Substitutions in a minibinder against a Microbacteriaceae DNA methylase

The target is a DNA methylase from Microbacteriaceae, or possibly one domain of it.

Target sequence: MASVTHASDLGIDLVEGKPQQLYRWFLASLLFGRPIQQEIAVKTYHALIDHGLTSPKHFAEHSHEGLRAILDEGGYGRFDHQMTDAMHEAMATIDREYGSVSHLVSSAADRAEVQRRLEALTGVGPKVVEIFLRDVPAELLP

Starting binder sequence: SEELRRAVKALREAFIKIIIALEEIVMVLEEEGREEEAKRWMKIYFKANKKANEIMREAEEEVAKQ

The predicted pose of the binder on its target:
């Protein structure tokens, strides 16, 4: 049946295309696209949000060890340094090149470009992109 | 020219700042429980975002003709 968490399972409502909701789902998708237990991914997502990581810009306010410690709080202990680096780099790219996840998606010429942009982000492979785009309403995609 | 490319990049950066400011306006209204106002600002946001994307596509095409 359903083996992958959906945005609604985390209280993320994408229907109106709200930029903050798209960011939250992208952040969650980064975690669900990893080979970790679903419970750990959910706990880690909430830990990140609770610590104020509510937009790509906010990642620059956390040191490597600070972000690693938040991942550890959620139970994400294996490869936590690697994930910390990937998140810092991916979010910095989003902030610098697009400003937001919403703008990354909306400013693309077509669906294939959305996929290319996402896959170019550090640590974002086809699985993360599949999870993310599955729940994004078609109306919000070019 | 490199100067033209630099200026067009600055234009893109300016549009990004405008779009993010609009996103922040929506966020503030939602945090204050002003949902109807947030919906009206979402419409402004989508209109501005669409126009910015159109302008930047045209500008980048002009630079690519160099």
């Amino acid at each position: 049946m359903a083996s992958v968490t959906h945005a609604s399972d985390l209280g993320i409502d994408l229907v109106e295309g709200k930029p903050q909701q798209l960011y939250r789902w992208f952040l969650a998708s980064l975690l669900f696209g990893r080979p970790i237990q679903q419970e750990i991914a959910v706990k880690t997502y909430h830990a990140l949000i609770d610590h104020g990581l509510t937009s790509p810009k906010h990642f620059a306010e956390h040191s490597h060890e600070g972000l690693r410690a938040i991942l550890d709080e959620g139970g994400y202990g294996r490869f936590d340094h690697q994930m910390t680096d990937a998140m810092h780099e991916a979010m910095a790219t989003i902030d610098r090149e697009y400003g937001s996840v919403s703008h990354l998606v909306s400013s693309a010429a077509d669906r294939a470009e959305v996929q290319r942009r996402l896959e170019a982000l550090t640590g974002v492979g086809p699985k993360v992109v599949e999870i993310f785009l599955r729940d994004v309403p078609a109306e919000l995609l070019p | 020219s490199e100067e033209l490319r630099r200026a067009v990049k600055a234009l893109r950066e300016a549009f990004i700042k405008i779009i993010i400011a609009l996103e922040e306006i929506v966020m503030v209204l939602e945090e204050e429980g002003r949902e109807e106002e947030a919906k009206r600002w979402m419409k402004i946001y989508f209109k501005a975002n669409k126009k910015a994307n159109e302008i930047m596509r045209e500008a980048e095409e002009e630079v690519a003709k160099q």

Every structure and every change in binding described here comes from computation, and none has been measured.

The first mutant is Glu35→Ser/Lys39→Pro/Asn53→Phe, all in the binder's second helix. Its parent, the starting design, has no reliable placement on the target, so the old residues have no known partners. Predicted affinity stands below that of the parent. The mutant is not reliably placed either. Proline tends to break helices and may be responsible, but the three effects cannot be separated.

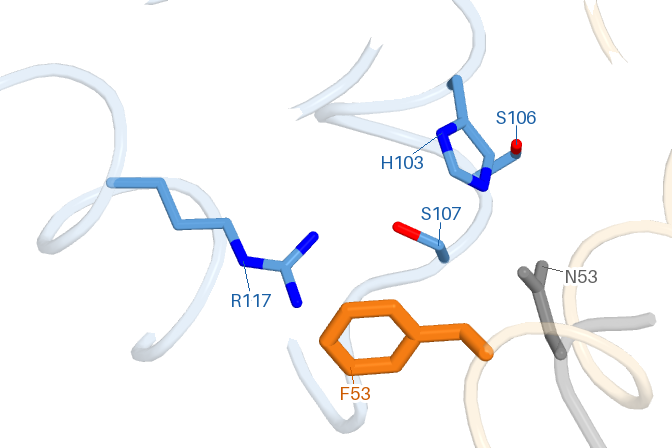
Asn53→Phe near target His103, Ser106, Ser107 and Arg117, with the old side chain in gray, the new one in orange and target residues in blue. Here and below, any dashes link polar atoms that lie close in one sampled model; only those that persist from model to model count as bonds in the text.

Ile19→Ser trades a branched hydrocarbon in the binder's first helix, with no established target contact, for a small hydroxyl side chain. What follows for predicted binding is impairment. The binder's position remains uncertain, though one plausible cost is the loss of nonpolar surface for packing.

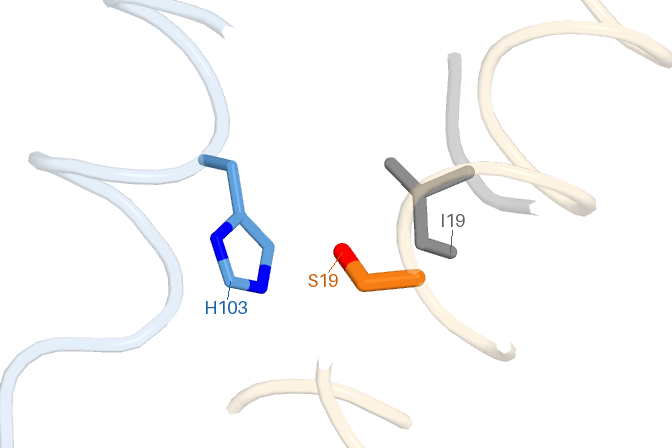
Ile19→Ser, with target His103.

Asn49→Thr replaces an amide in the second helix whose partners are also unknown. This variant is predicted to lose affinity, and no trustworthy contacts emerge. Threonine branches at its β-carbon, which helices tolerate rather poorly, and it cannot reproduce the hydrogen-bonding geometry of an amide.

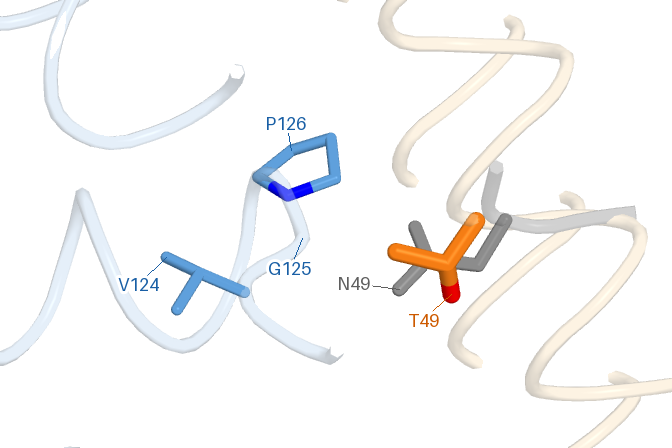
Asn49→Thr, with the old binder laid onto the new pose near target Val124, Gly125 and Pro126.

Asn49→Gln keeps that amide and extends it by one methylene. The computed result is weaker binding to the target, again without a dependable model of the complex. Since glutamine suits helices well, helix propensity cannot explain both substitutions, and the length of the side chain may matter.

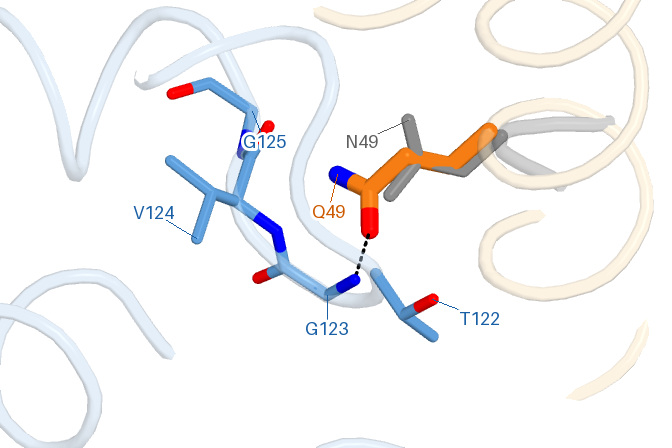
Asn49→Gln, with the old binder overlaid on the new pose beside target Thr122, Gly123, Val124 and Gly125.

Lys39→Arg exchanges one positive side chain for another in the second helix, where the lysine has no assigned partner. The mutant is essentially no different from the parent in predicted binding. Its placement is still unresolved, and the preserved charge and similar reach may be why so little changes. The parent keeps its lysine.

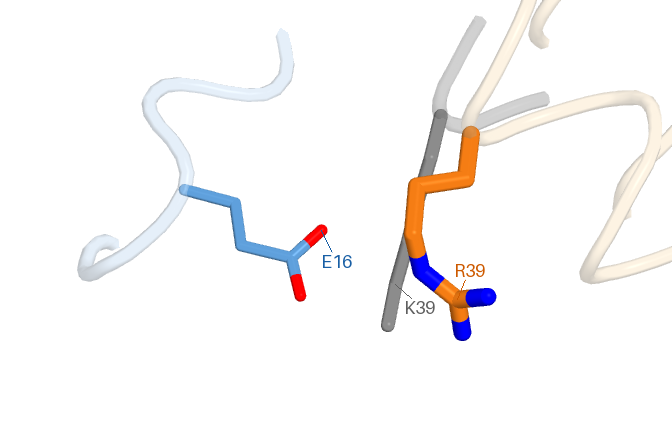
Lys39→Arg, with target Glu16.

Glu23→Gln removes a negative charge from the first helix while keeping the shape of the side chain, whose contacts are undetermined. Modelled affinity falls below the parent's. The carboxylate may contribute something that an amide cannot, but no credible interface is available to show what.

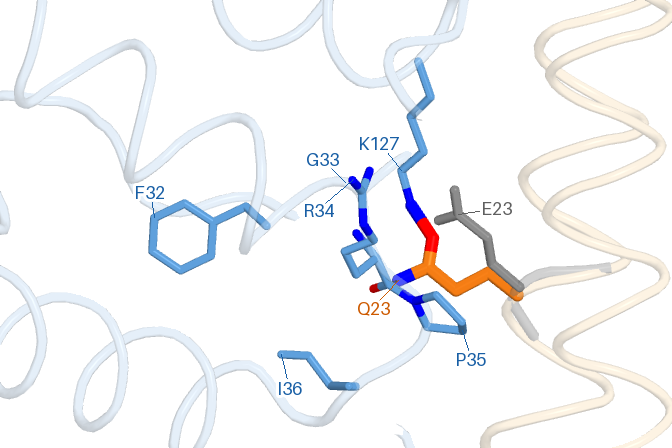
Glu23→Gln, with the old binder laid onto the new pose near target Phe32, Gly33, Arg34, Pro35, Ile36 and Lys127.

Asn49→Met puts a flexible, nonpolar side chain in place of the second-helix asparagine, still without known partners. The expected effect is to impair binding, and the binder again finds no definite site. Three chemically different replacements now suggest a preference for a short amide here.

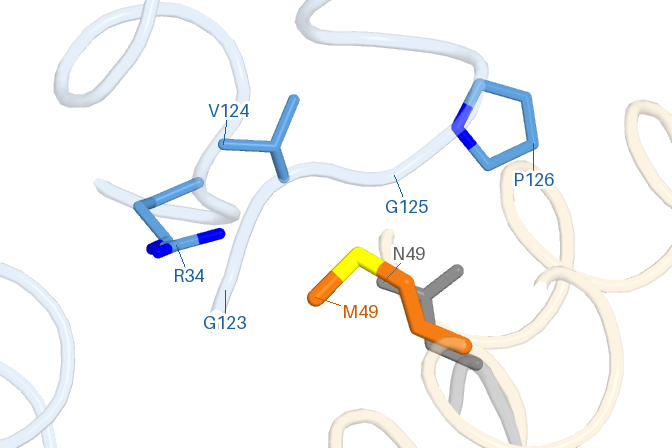
Asn49→Met, with the old binder superposed on the new pose near target Arg34, Gly123, Val124, Gly125 and Pro126.

Glu23→Ser shortens and neutralizes the first-helix glutamate, whose role at the target is unresolved. The variant loses affinity in the prediction, and its placement is just as doubtful. Serine and glutamine differ in size but both lack the charge, which tentatively points to the carboxylate as the useful feature.

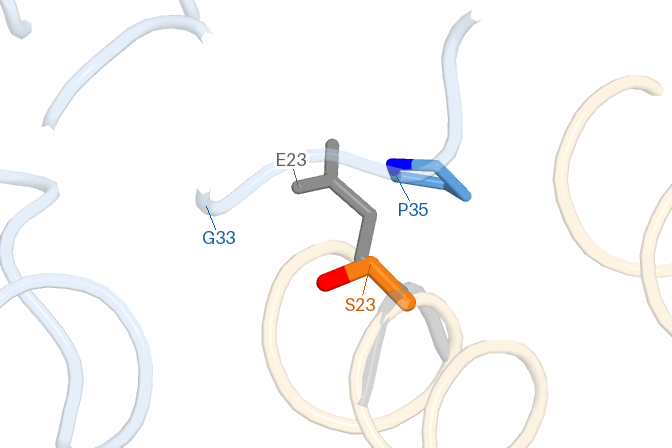
Glu23→Ser, with the old binder laid onto the new pose beside target Gly33 and Pro35.

Ile16→Phe/Ile20→Gly/Asn49→Ala changes two isoleucines a turn apart in the first helix, along with the second-helix asparagine. None has a defined target contact. Binding is computed to be weaker, and the complex stays ill defined. The mutant adds an aromatic ring, introduces a helix-loosening glycine and removes the amide, and any of these could account for the result.

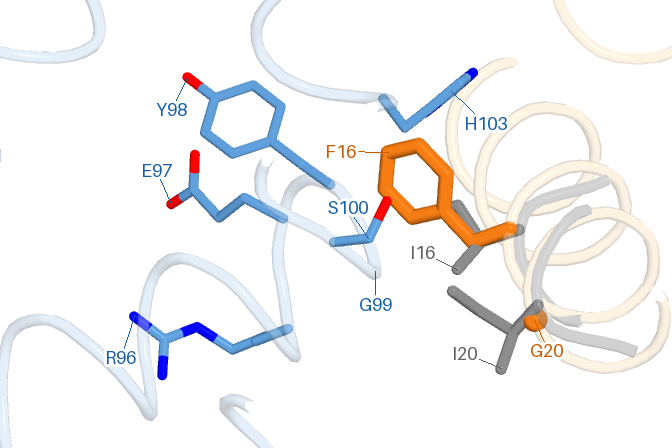
Ile16→Phe and Ile20→Gly, with target Arg96, Glu97, Tyr98, Gly99, Ser100 and His103.

Met42→Glu turns a nonpolar residue of the second helix, its partners as yet unknown, into an acid. This mutant is a weaker predicted binder than the parent. It offers no reliable contacts to inspect, but if the position becomes buried, stripping water from a carboxylate would be costly.

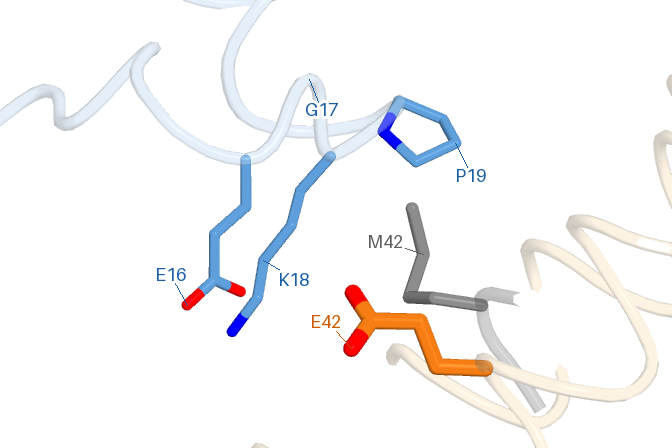
Met42→Glu, with target Glu16, Gly17, Lys18 and Pro19.

Ile20→Val removes a single methylene from the first helix, at a residue with no established partner. Predicted affinity stands above that of the parent, and this mutant becomes the new parent. The binder now has a well-defined position, with Val20 resting against Gly99 in a target loop. Glycine has no side chain, so a neighbor can approach its backbone closely. Valine probably fits a space that isoleucine overfills, while still supplying the packing surface that a glycine at binder position 20 would lack.

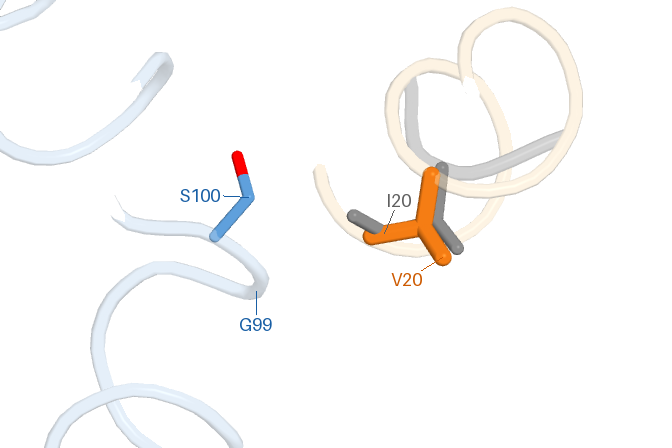
Ile20→Val, with target Gly99 and Ser100.

Val20→Thr swaps a methyl group for a hydroxyl on the side chain that meets target Gly99. What follows is a large impairment of predicted binding, and the defined placement disappears. Threonine and valine have nearly the same shape, so polarity is the likely cause. A hydroxyl pressed into a close contact gives up water and may find no hydrogen bond in return. The position seems to need both modest size and nonpolar character.

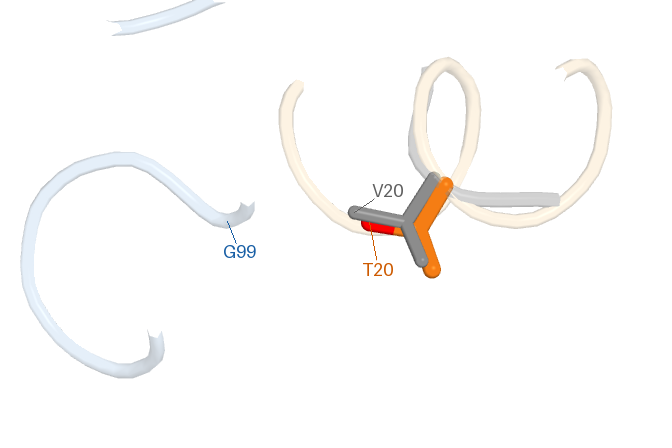
Val20→Thr, with the variant laid onto the parent's pose at target Gly99.

Glu61→Ala removes an acid near the end of the second helix that makes no lasting contact with the target. The variant roughly keeps its predicted affinity. Alanine makes no regular contact either, as expected for a helix-friendly substitution away from the interface. The parent is unchanged.

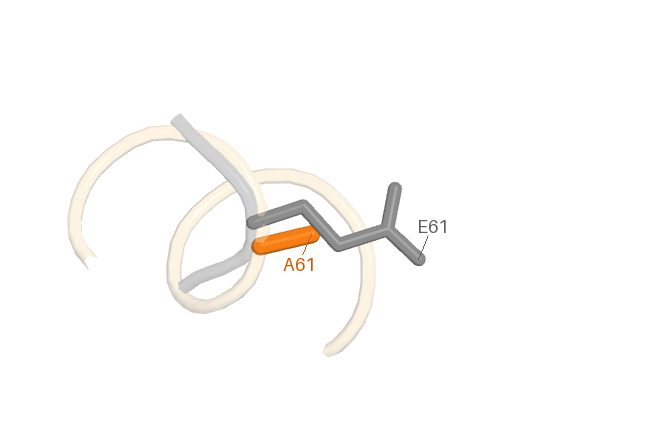
Glu61→Ala, with no target residue near enough to draw.

Tyr45→Arg replaces a second-helix ring that lies against target Pro19 and hydrogen-bonds to target Ser102. The computed result is much tighter binding, and the substitution is carried forward. Arg45 gives up the proline contact but bonds to both Ser102 and Ser106, which sit a turn apart on a target helix. Its flexible chain and several hydrogen-bond donors appear well suited to spanning the two hydroxyls.

Other contacts change too. Binder Asn49 gains a hydrogen bond to target His103 and packing against target Ser106, and binder Glu35 forms a salt bridge with target Lys18. Meanwhile, binder Phe46 and Asn53 lose their packing against target Gly17 and Ser107, respectively. The benefit may therefore come from a resettling of the interface as well as from the arginine's own bonds.

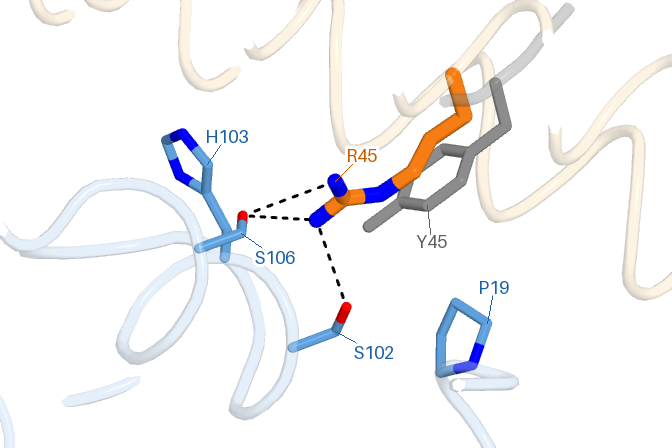
Tyr45→Arg, with target Pro19, Ser102, His103 and Ser106.

Met42→Tyr puts a rigid aromatic ring where the binder's methionine nestles against target Pro19. This mutant is a far weaker predicted binder than the parent. The binder shifts, and Tyr42 instead contacts target Gly52 and His58, hydrogen-bonding to the backbone of the former and to the latter. Binder Ile19 leaves target His103, binder Glu30 no longer lies along target Lys18, and binder Arg45 loses its bond to target Ser106. New contacts at one residue can thus accompany a poorer interface overall. Together with the glutamate result, this suggests that the spot beside Pro19 suits a pliable, nonpolar side chain.

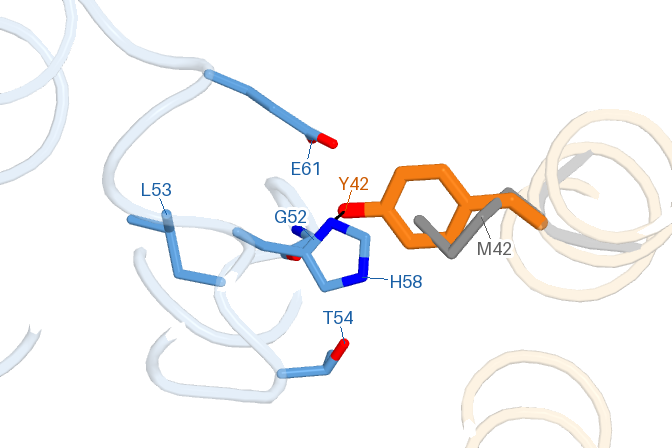
Met42→Tyr, with the old binder laid onto the new pose near target Gly52, Leu53, Thr54, His58 and Glu61.

Glu30→Met alters a first-helix residue that both lies along target Lys18 and forms a salt bridge with it. Modelled affinity stands far below the parent's, and the binder can no longer be placed with any certainty. Methionine could in principle pack against the hydrocarbon part of the lysine, but it cannot pair with the charge. That pairing probably anchors this end of the interface.

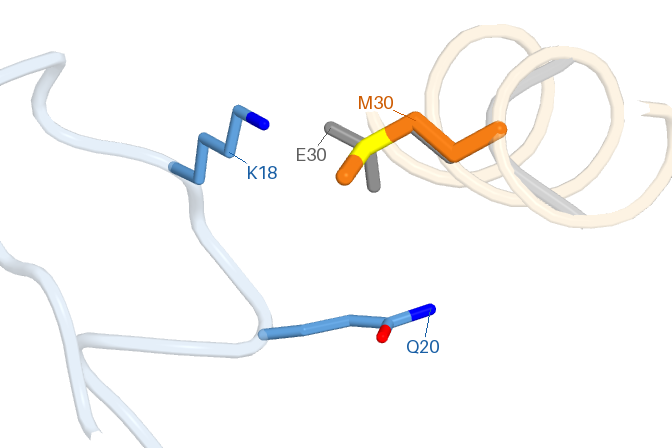
Glu30→Met, with the variant overlaid on the parent's pose near target Lys18 and Gln20.

Glu35→Gln neutralizes the other acid that pairs with target Lys18, this one in the binder's second helix. There is little net effect on predicted binding, and the parent stays. Gln35 only grazes the lysine, so the salt bridge is lost at no evident cost. Two salt bridges to one residue need not be equally valuable, and binder Glu30 may already satisfy the charge.

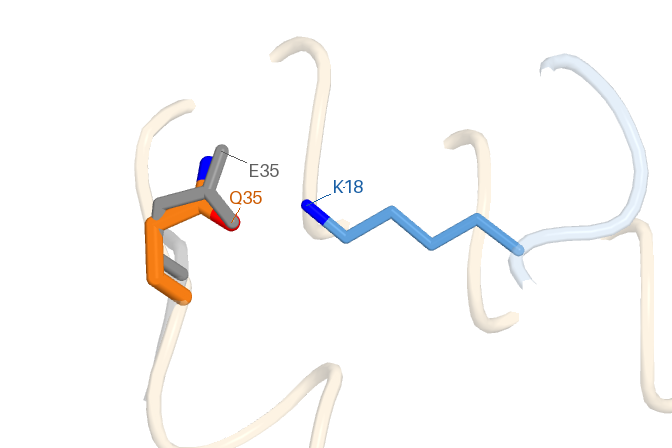
Glu35→Gln, with target Lys18.

Met27→Ile/Lys43→Glu/Glu61→Ala combines one substitution in the first helix with two in the second. Binder Met27 rests on target Gln20, while Lys43 and Glu61 have no persistent target contacts. The variant gains predicted affinity and becomes the parent. Ile27 still rests on Gln20, and Glu43 and Ala61 remain out of regular contact, so the contacts do not explain the gain. Glu61→Ala made little difference alone in an earlier parent. A better fit of isoleucine or the charge reversal at position 43 might contribute, but neither is tested separately.

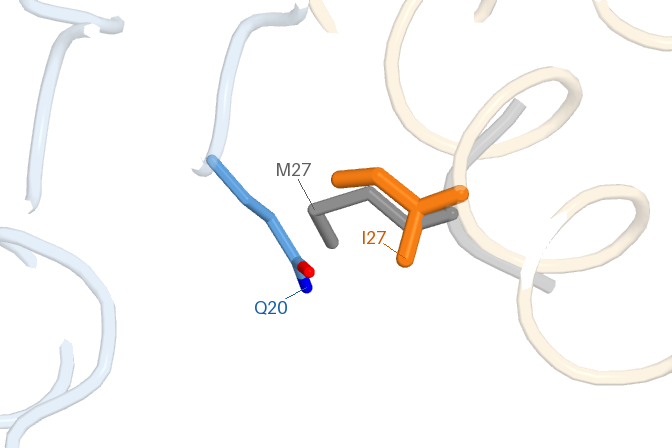
Met27→Ile, with target Gln20.

Glu35→His places an imidazole ring where the binder's glutamate forms its salt bridge with target Lys18. Computed binding is about unaltered, and the substitution is not kept. His35 has no sustained target contact, and binder Asn49 also loses a hydrogen bond to the backbone of target Ser106. As with glutamine, the result suggests that the salt bridge from position 35 is dispensable.

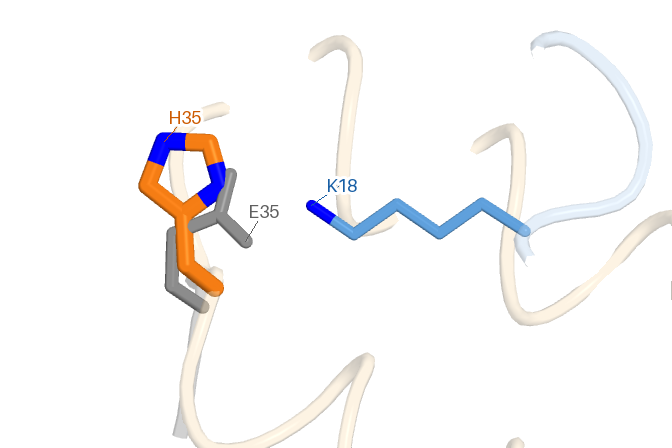
Glu35→His, with target Lys18.

The best design overall carries Ile20→Val/Met27→Ile/Lys43→Glu/Tyr45→Arg/Glu61→Ala. It is predicted to bind far better than the starting design, through an interface modelled with confidence.

Final binder sequence: SEELRRAVKALREAFIKIIVALEEIVIVLEEEGREEEAKRWMEIRFKANKKANEIMREAEAEVAKQ

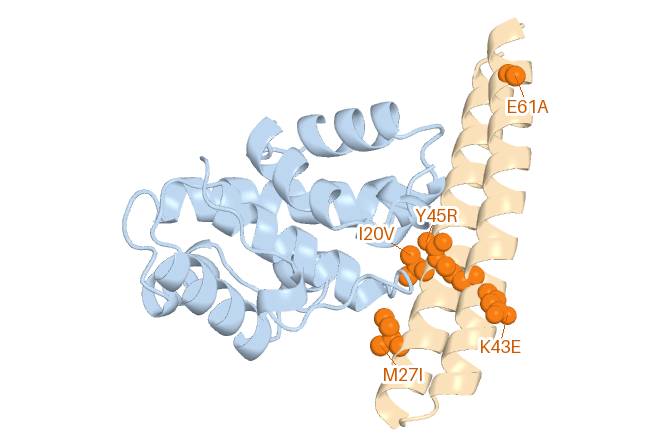
The whole final complex, with the target in pale blue, the binder in pale orange and the side chains that differ from the start as orange spheres.

The predictions favor a binder that spans two neighboring patches on this target, one from Lys18 to Gln20 and the other from Tyr98 to Ser106. At the first, they favor an acid at binder position 30 to pair with target Lys18 and a flexible, nonpolar residue such as Met42 against target Pro19. Binder Ile27 covers target Gln20. Binder Glu23 links the patches by packing on target Pro19 and hydrogen-bonding to target Ser100, and it is preferred to glutamine or serine, although those were tried before the binder had a defined placement.

At the second patch, the predictions favor a small, nonpolar valine at binder position 20 against target Gly99, flanked by binder Ile16 on target Tyr98 and binder Ile19 on target His103. Along the target helix they favor hydrogen bonding, with binder Arg45 reaching Ser102 and Ser106, binder Asn49 engaging His103 and both the side chain and backbone of Ser106, and binder Asn53 also bonding to that backbone. The short amide at position 49 is preferred to every replacement tried, again on evidence from the starting design.

The predictions argue against a hydroxyl at binder positions 19 or 20, a side chain larger than valine at 20, an acid or a bulky ring at 42, and loss of the charge at 30. Binder positions 35 and 61 appear tolerant, and 39 accepts either lysine or arginine. Binder Arg12 lies close to the like-charged target Arg117, a possible repulsion that no mutant tests.